A glutamate on a loop, flanked by a short run of glycine, aliphatic and aromatic residues, is the most distinctive feature of this site on a Rieske domain-containing protein from unclassified candidate division Zixibacteria. The binder is a helical miniprotein of 85 residues. All structures and binding outcomes here are computational predictions, not measurements.

Target sequence: MADYKVAKLGEVPPGKTKIVTAGKKELVLCNIEGVYYCIDNVCTHDEGPLGEGVLEGDVIECPRHGAQFKVTTGEVVLMPAVVPIATYPVRLQGDQITVTLEG

Starting binder: SRREIMRRLREILEMGRGARTEREMREVLRRVREVLRELERMGPDGKALVEHAMNLVEIAEASRSPEEFLRRLRNIYLILARFLR

Predicted structure:
């Protein structure tokens, strides 16, 4: 288990996302109405870059074939994806947003 | 203590599930503000969190329905829990 500092509070506005690096992984940090969530940047359908997609509410759409995932749970919302996206625990430490990865 | 504050937040969330009027919602948020003052006194790590959470309290105060209020209150709970856990 490793904790990575990926952003500061306020860096990602509500309704927006940011592609962040944690160790060797690229992740997507999402701000949904002031609460931060973190998912893989790699779409489970075609490995498309989810952080380049559109976030609407708590659903992110892959920019390649339009697979949709709920960022809060990782659940698939819309085909062509059938495998949930991985989510990662988010903590706040001071003004730092940290993400926990399994080693 | 962090555990005591979390218990208070859970009680506030439960109270918020029953809030139906503006007066009731304001009372729930008054209790949230009391928790935020305690977090601010816990040191500089709490200050940035309190500033962020106060913005969310203002948004929750502007809610137009019990459902909108509860959703916003739950968000306040979640962000504080991510700091306290």
């Amino acid at each position: 288990m490793a904790d990575y500092k990926v952003a500061k509070l306020g860096e990602v506005p509500p309704g927006k996302t940011k592609i962040v690096t944690a160790g060797k992984k690229e992740l997507v940090l999402c701000n949904i109405e002031g609460v931060y969530y973190c998912i893989d940047n790699v779409c489970t359908h075609d490995e498309g870059p989810l952080g380049e997609g559109v976030l609407e509410g708590d659903v992110i759409e892959c920019p390649r074939h339009g697979a949709q995932f709920k960022v809060t749970t990782g659940e698939v919302v819309l085909m062509p994806a059938v495998v949930p996206i991985a989510t990662y625990p988010v903590r706040l430490q001071g003004d730092q947003i940290t993400v926990t990865l399994e080693g | 203590s962090r555990r005591e504050i979390m218990r208070r937040l859970r009680e506030i969330l439960e109270m918020g599930r029953g809030a139906r009027t503006e007066r009731e919602m304001r009372e729930v948020l008054r209790r949230v503000r009391e928790v935020l003052r305690e977090l601010e006194r816990m040191g500089p790590d709490g200050k940035a969190l309190v500033e962020h959470a106060m913005n969310l309290v203002e948004i929750a105060e502007a809610s137009r329905s019990p459902e909108e209020f509860l959703r916003r209150l739950r968000n306040i709970y979640l962000i504080l829990a991510r700091f306290l856990r």

From helix 4 of the binder, Arg71 and Asn75 engage that glutamate, target Glu33, while Leu78, Ile79 and Phe83 cover target Val35, Tyr36 and Leu92. From helix 3, His52 hydrogen-bonds to the backbone of target Gly34. Each round mutates the working design, meaning the best so far, and only improvements are carried forward.

## Round 1: Asp45Leu + Arg82Lys

Against the starting design, Asp45Leu + Arg82Lys is predicted to give a far poorer binder. Beforehand, the binder's loop residue Asp45 rests against target Gly94, and Arg82 shares a backbone-to-backbone hydrogen bond with target Leu92. The variant cannot be placed reliably on the target, so the loss cannot be traced to either mutation.

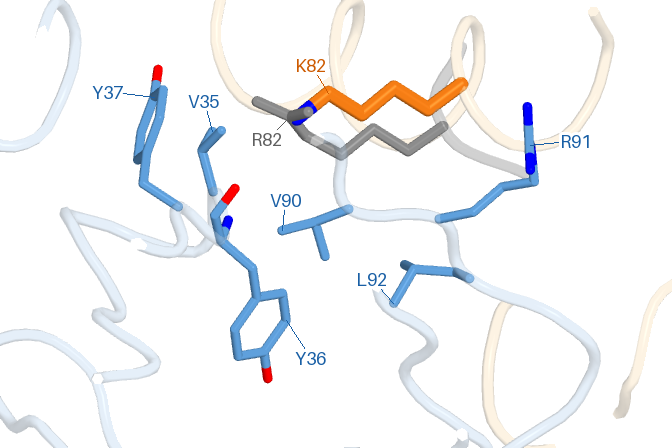
Arg82Lys, with the old side chain gray, the new one orange, and target residues including Tyr36, Val90 and Leu92 blue. The close-ups each come from a single predicted structure, whose polar contacts are dashed; the text counts only contacts that most of the models share.

## Round 2: Leu49Phe + Arg82Leu

On a quick computational pass, Leu49Phe + Arg82Leu seems to hurt binding. Leu49, in binder helix 3, only grazes target Leu9 and Leu92. A ring there might crowd the interface, and leucine at 82 removes a polar side chain, but without a dependable model of the complex both explanations are guesses.

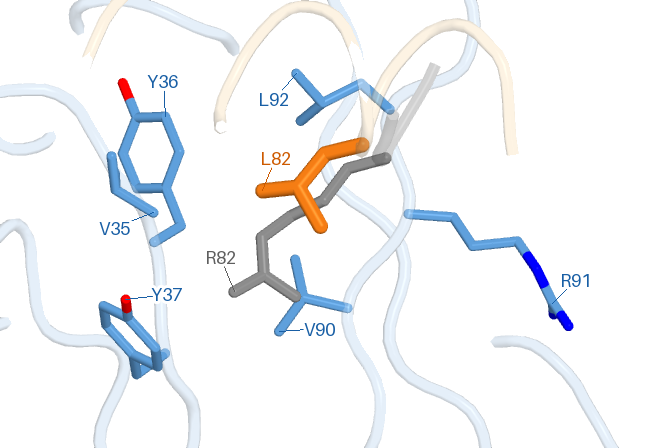
Arg82Leu, shown with target Val35 to Tyr37 and Val90 to Leu92.

## Round 3: Leu56Met + Arg82Gln

Within the binding region, Leu56Met + Arg82Gln is predicted to favor binding, and the pair enters the working design. Met56 lies against target Gly34 as leucine did, while Gln82 loses the backbone hydrogen bond and only brushes target Leu92.

Contacts shift elsewhere too. Binder Ile59 now meets target Pro14 and Glu33, and binder Arg72 also reaches Glu33. In exchange, Asn75 loses its hydrogen bond to Glu33, and Leu78 and Ile79 leave target Val35 and Tyr36, respectively. The gain may reflect this reseating, and neither mutation can be credited alone.

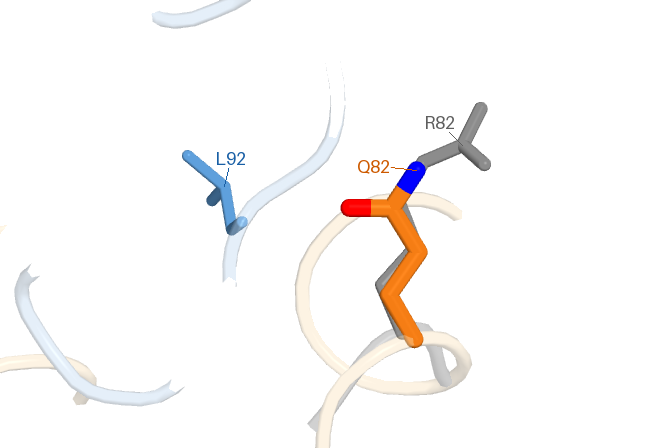
Arg82Gln beside target Leu92, with the old binder overlaid on the new pose.

## Round 4: Ile79Val

The prediction places Ile79Val about level with the working design, so it is not kept. The shorter side chain gives up firm contact with target Leu92 and only skims it, Gly34 and Val35. Binder Asn75 and Leu78 recover their earlier contacts, and Gln82 hydrogen-bonds to the backbone of target Tyr36, while Ile59 and Arg72 lose their new packing. These changes plausibly cancel out.

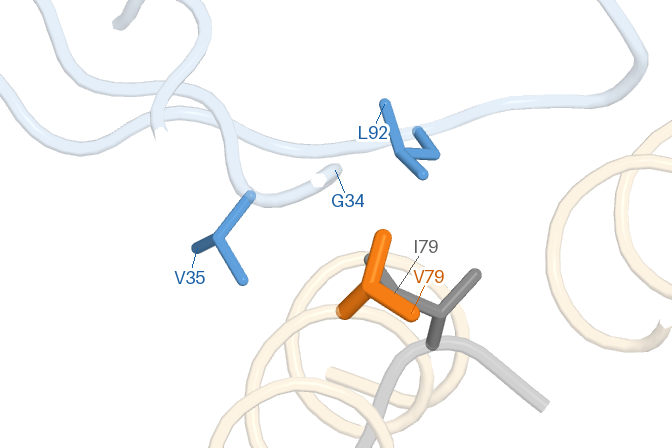
Ile79Val with target Gly34, Val35 and Leu92.

## Round 5: Asn75Lys

Compared with the working design, Asn75Lys is predicted to bind far more poorly. Binder Asn75 sits against target Val35, and the lysine variant finds no convincing placement. A positive charge near target Glu33 looks attractive on paper, but the space may suit only a short side chain.

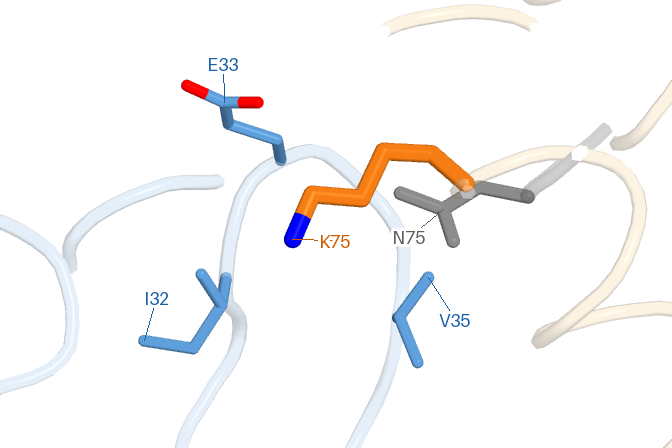
Asn75Lys with target Ile32, Glu33 and Val35.

## Round 6: Asp45Tyr + Ile79Tyr

In the model, Asp45Tyr + Ile79Tyr seems binding-neutral and is set aside. Tyr45 loses the aspartate's contact with target Gly94, while Tyr79 leans on target Leu92 as isoleucine did. Position 79 appears able to hold a ring, although opposing effects could be hidden within the pair.

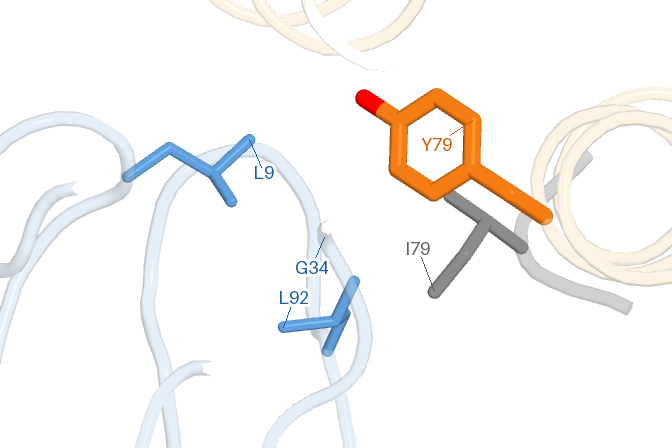
Ile79Tyr with target Leu9, Gly34 and Leu92.

## Round 7: Ile59Phe

Ile59Phe, in binder helix 3, has a roughly neutral computed influence on binding and is not retained. The ring touches target Pro14 and Glu33, just as isoleucine does. Binder Gln82 gains a hydrogen bond to the backbone of target Leu92, and Arg72 stops pressing against Glu33. The extra bulk seems to buy nothing overall.

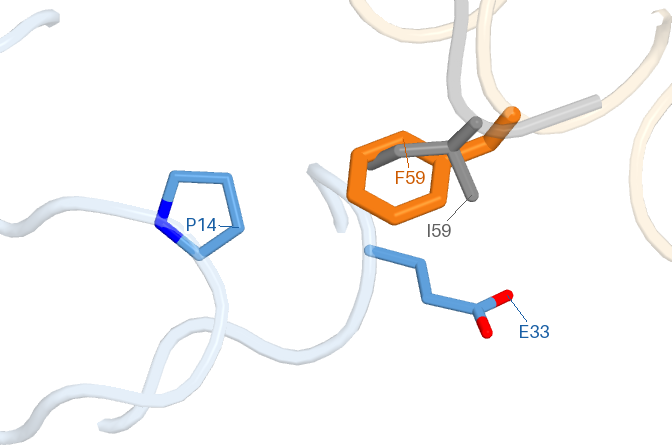
Ile59Phe with target Pro14 and Glu33.

## Round 8: Ala48Leu

Modelling ranks Ala48Leu about even with the working design, which stays as it is. Either side chain at this helix 3 position contacts target Asp95, and binder Arg72 again loses its packing against target Glu33. A larger hydrophobic group probably has little to gain from a charged neighbor.

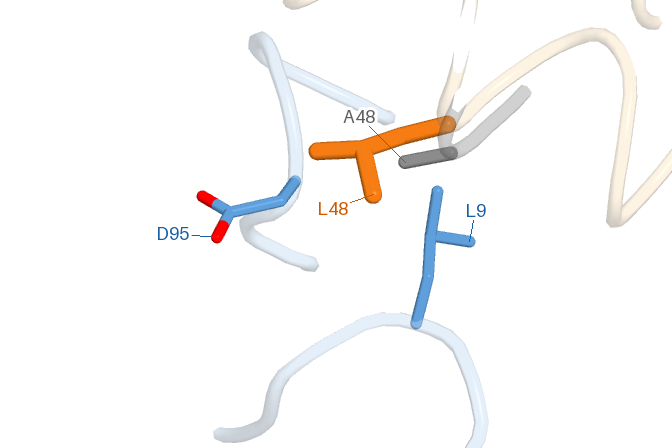
Ala48Leu with target Leu9 and Asp95.

## Round 9: Ile59Ala

Against the working design, Ile59Ala is predicted to make a better binder, and it is carried forward. Alanine no longer reaches target Pro14 or Glu33, and binder Arg72 loses both its packing and its salt bridge with Glu33. In return, Asn75 hydrogen-bonds to Glu33 again, Leu78 returns to target Val35, and Ile79 to target Tyr36.

A bulky residue at 59 may hold helix 4 away from its preferred seat. Removing a contact can therefore help when it lets better ones form.

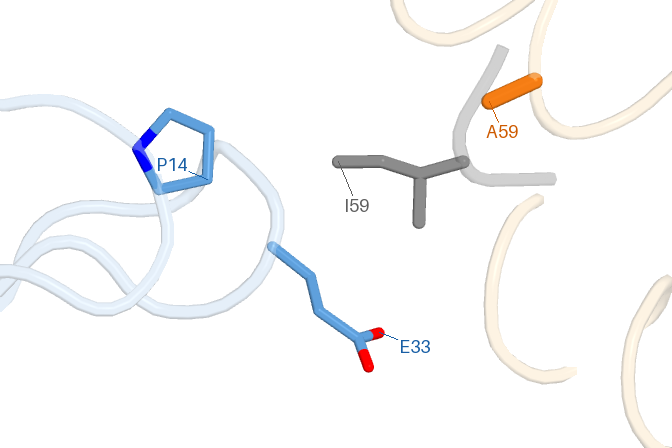
Ile59Ala with target Pro14 and Glu33.

## Round 10: Ile79Glu

By computation, Ile79Glu seems to hurt binding severely. Binder Ile79 nestles against target Tyr36 and Leu92, whereas the glutamate variant yields no trustworthy complex. The likely cause is the cost of stripping water from a carboxylate and burying it in a hydrophobic patch.

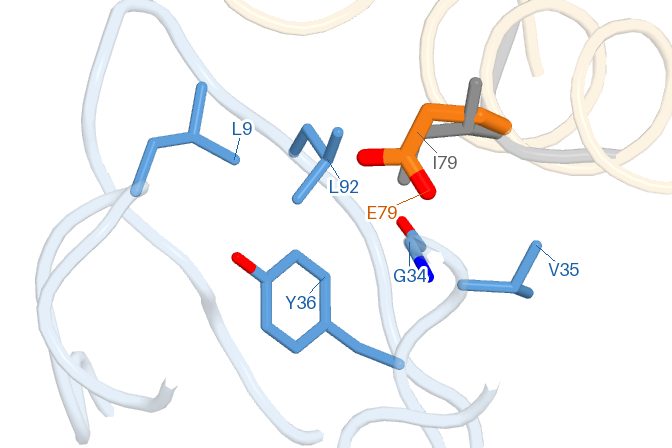
Ile79Glu laid onto the earlier design's pose, with target Leu9, Gly34, Val35, Tyr36 and Leu92.

## Round 11: Arg71Lys + Arg85His

Arg71Lys + Arg85His is expected to disfavor binding to the target. Lys71 keeps the salt bridge with target Glu33, and His85, at the binder's C-terminus, stays in the same glancing contact with target Arg91. The contacts do not explain the loss, and either mutation could be responsible.

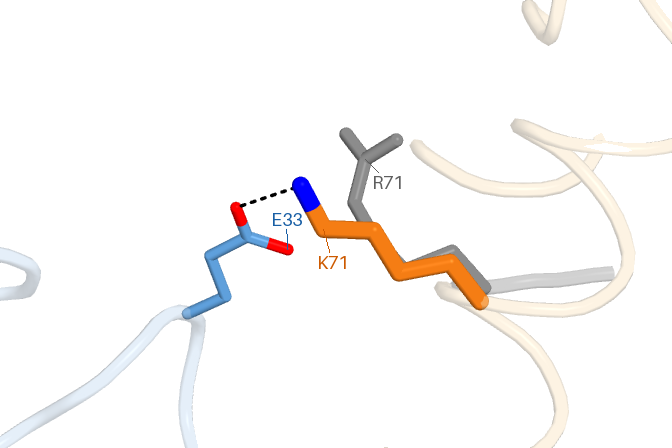
Arg71Lys with target Glu33.

## Round 12: Ile79Val + Arg85Gln

The prediction puts Ile79Val + Arg85Gln above the working design, so both are adopted. Val79 trades close packing against target Tyr36 and Leu92 for light contact with Gly34, Val35 and Leu92. Gln85 hardly reaches target Arg91, like the arginine before it, and binder Gln82 leaves target Val90.

These contacts offer no clear reason for a gain. Ile79Val alone is neutral in round 4, so the benefit could come from Gln85, from valine behaving differently alongside Ala59, or from both.

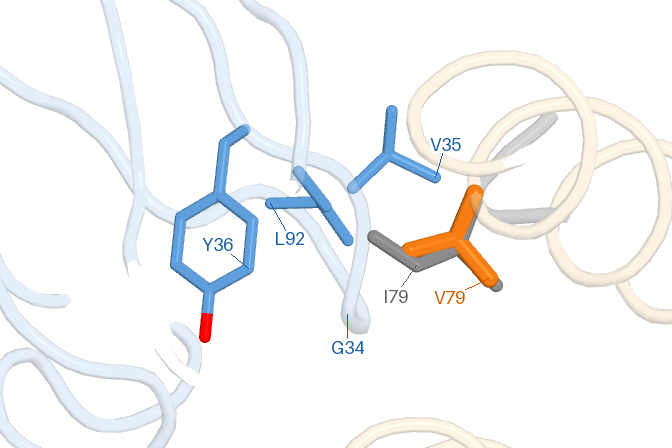
Ile79Val with target Gly34, Val35, Tyr36 and Leu92.

## Round 13: Gln82Arg + Phe83Trp

Relative to the working design, Gln82Arg + Phe83Trp is predicted to leave a poorer binder. By now, binder Gln82 hydrogen-bonds to the backbone of target Tyr36, lies against target Leu92 and pairs with it backbone to backbone. Arg82 keeps only the Tyr36 bond.

Trp83 preserves phenylalanine's contact with Leu92 and adds a hydrogen bond to the backbone of target Gly94, while Val79 settles onto target Val35. These additions may not repay the grip lost at 82.

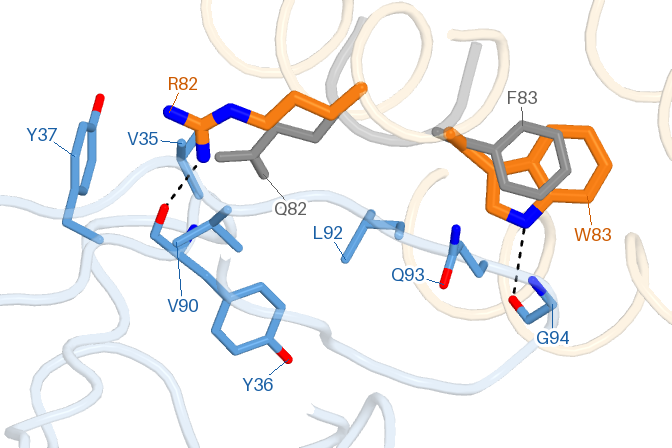
Gln82Arg + Phe83Trp with target residues including Tyr36, Leu92 and Gly94.

## Round 14: Asp45Lys + Ala48His

As modelled, Asp45Lys + Ala48His seems to weaken binding. Lys45 retains only a trace of the aspartate's contact with target Gly94, and His48 meets target Asp95 as alanine did. Neither forms a salt bridge with that acid, so the looser loop contact may go uncompensated.

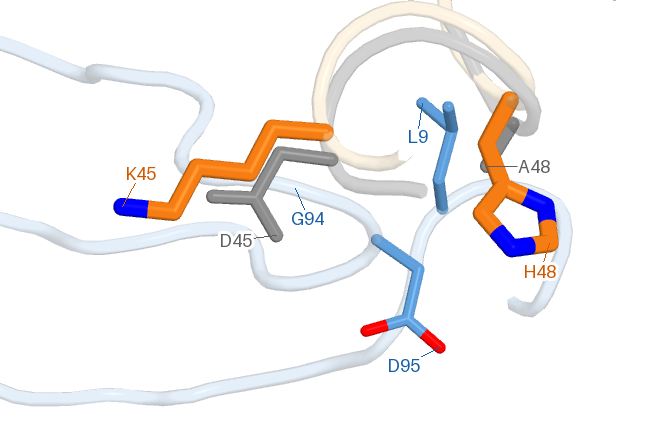
Asp45Lys + Ala48His with target Leu9, Gly94 and Asp95.

## Round 15: Asn75Tyr

Asn75Tyr, on the binding face of helix 4, is computed to disfavor binding. Asparagine hydrogen-bonds to target Glu33 and touches Val35. Tyrosine spreads across target Ile32, Glu33 and Val35 but forfeits the hydrogen bond. Together with the lysine result, this suggests that a compact polar group matters more here than broad coverage.

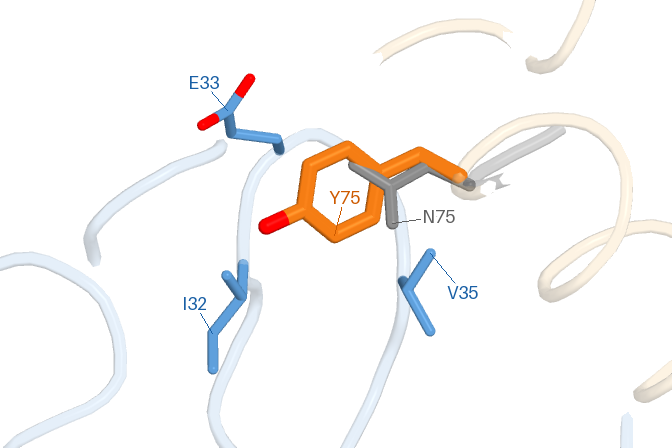
Asn75Tyr with target Ile32, Glu33 and Val35.

## Round 16: Gly43Ser

Modelling places Gly43Ser above the working design, and it is kept. Neither residue at this binder loop position makes lasting contact with the target, so the interface does not explain the gain. Serine might stiffen the loop leading to Asp45 and helix 3.

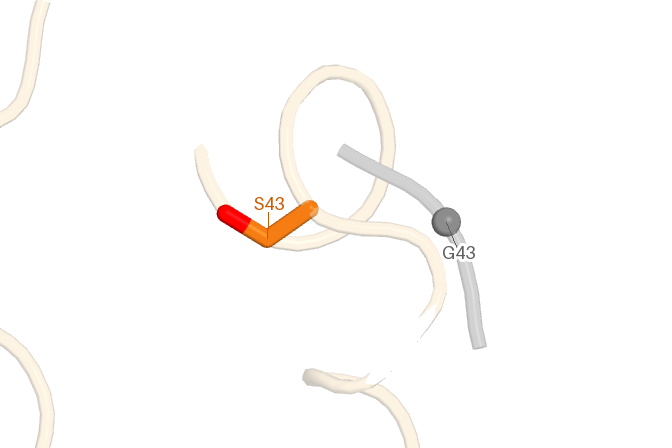
Gly43Ser, with the old binder overlaid on the new pose and no target residue near enough to draw.

## The resulting design

The best design overall carries Gly43Ser + Leu56Met + Ile59Ala + Ile79Val + Arg82Gln + Arg85Gln, and its predicted binding ranks far above that of the start, with a confidently modelled interface.

Final binder: SRREIMRRLREILEMGRGARTEREMREVLRRVREVLRELERMSPDGKALVEHAMNMVEAAEASRSPEEFLRRLRNIYLVLAQFLQ

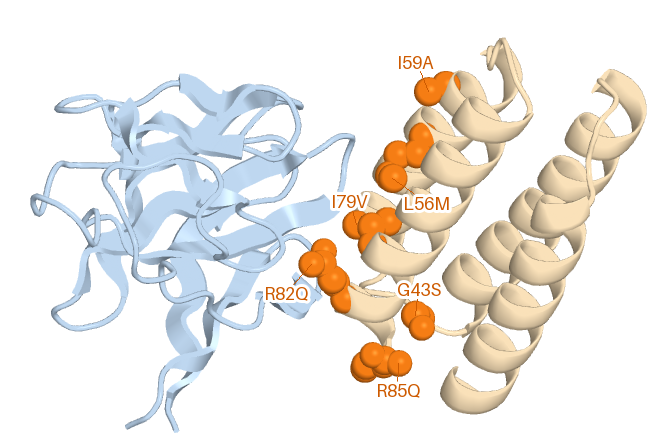
The final complex, with the target pale blue, the binder pale orange and side chains that differ from the start as orange spheres.

## What this target wants

The predictions favor an interface carried mainly by helix 4. Binder Arg71 and a compact Asn75 hold target Glu33, hydrophobic Leu78 and Phe83 cover target Val35 and Leu92, and Gln82 hydrogen-bonds to the target backbone at Tyr36 and Leu92. Alongside them, binder His52 and Met56 meet target Gly34, while Asp45 and Ala48 rest against target Gly94 and Asp95. His52 and Leu78 are never varied, so their importance is inferred from contacts alone.

The models prefer a small residue at binder position 59, an uncharged one at 79, and serine over glycine at 43. They argue most strongly against glutamate at 79 and lysine at 75, and also against tyrosine at 75. Lysine at 71 and lysine, leucine or arginine at 82 deserve caution, though each loses only as part of a pair. Extra bulk brings no predicted gain at 48 or 59, and is best avoided wherever it displaces the hydrogen bonds of helix 4.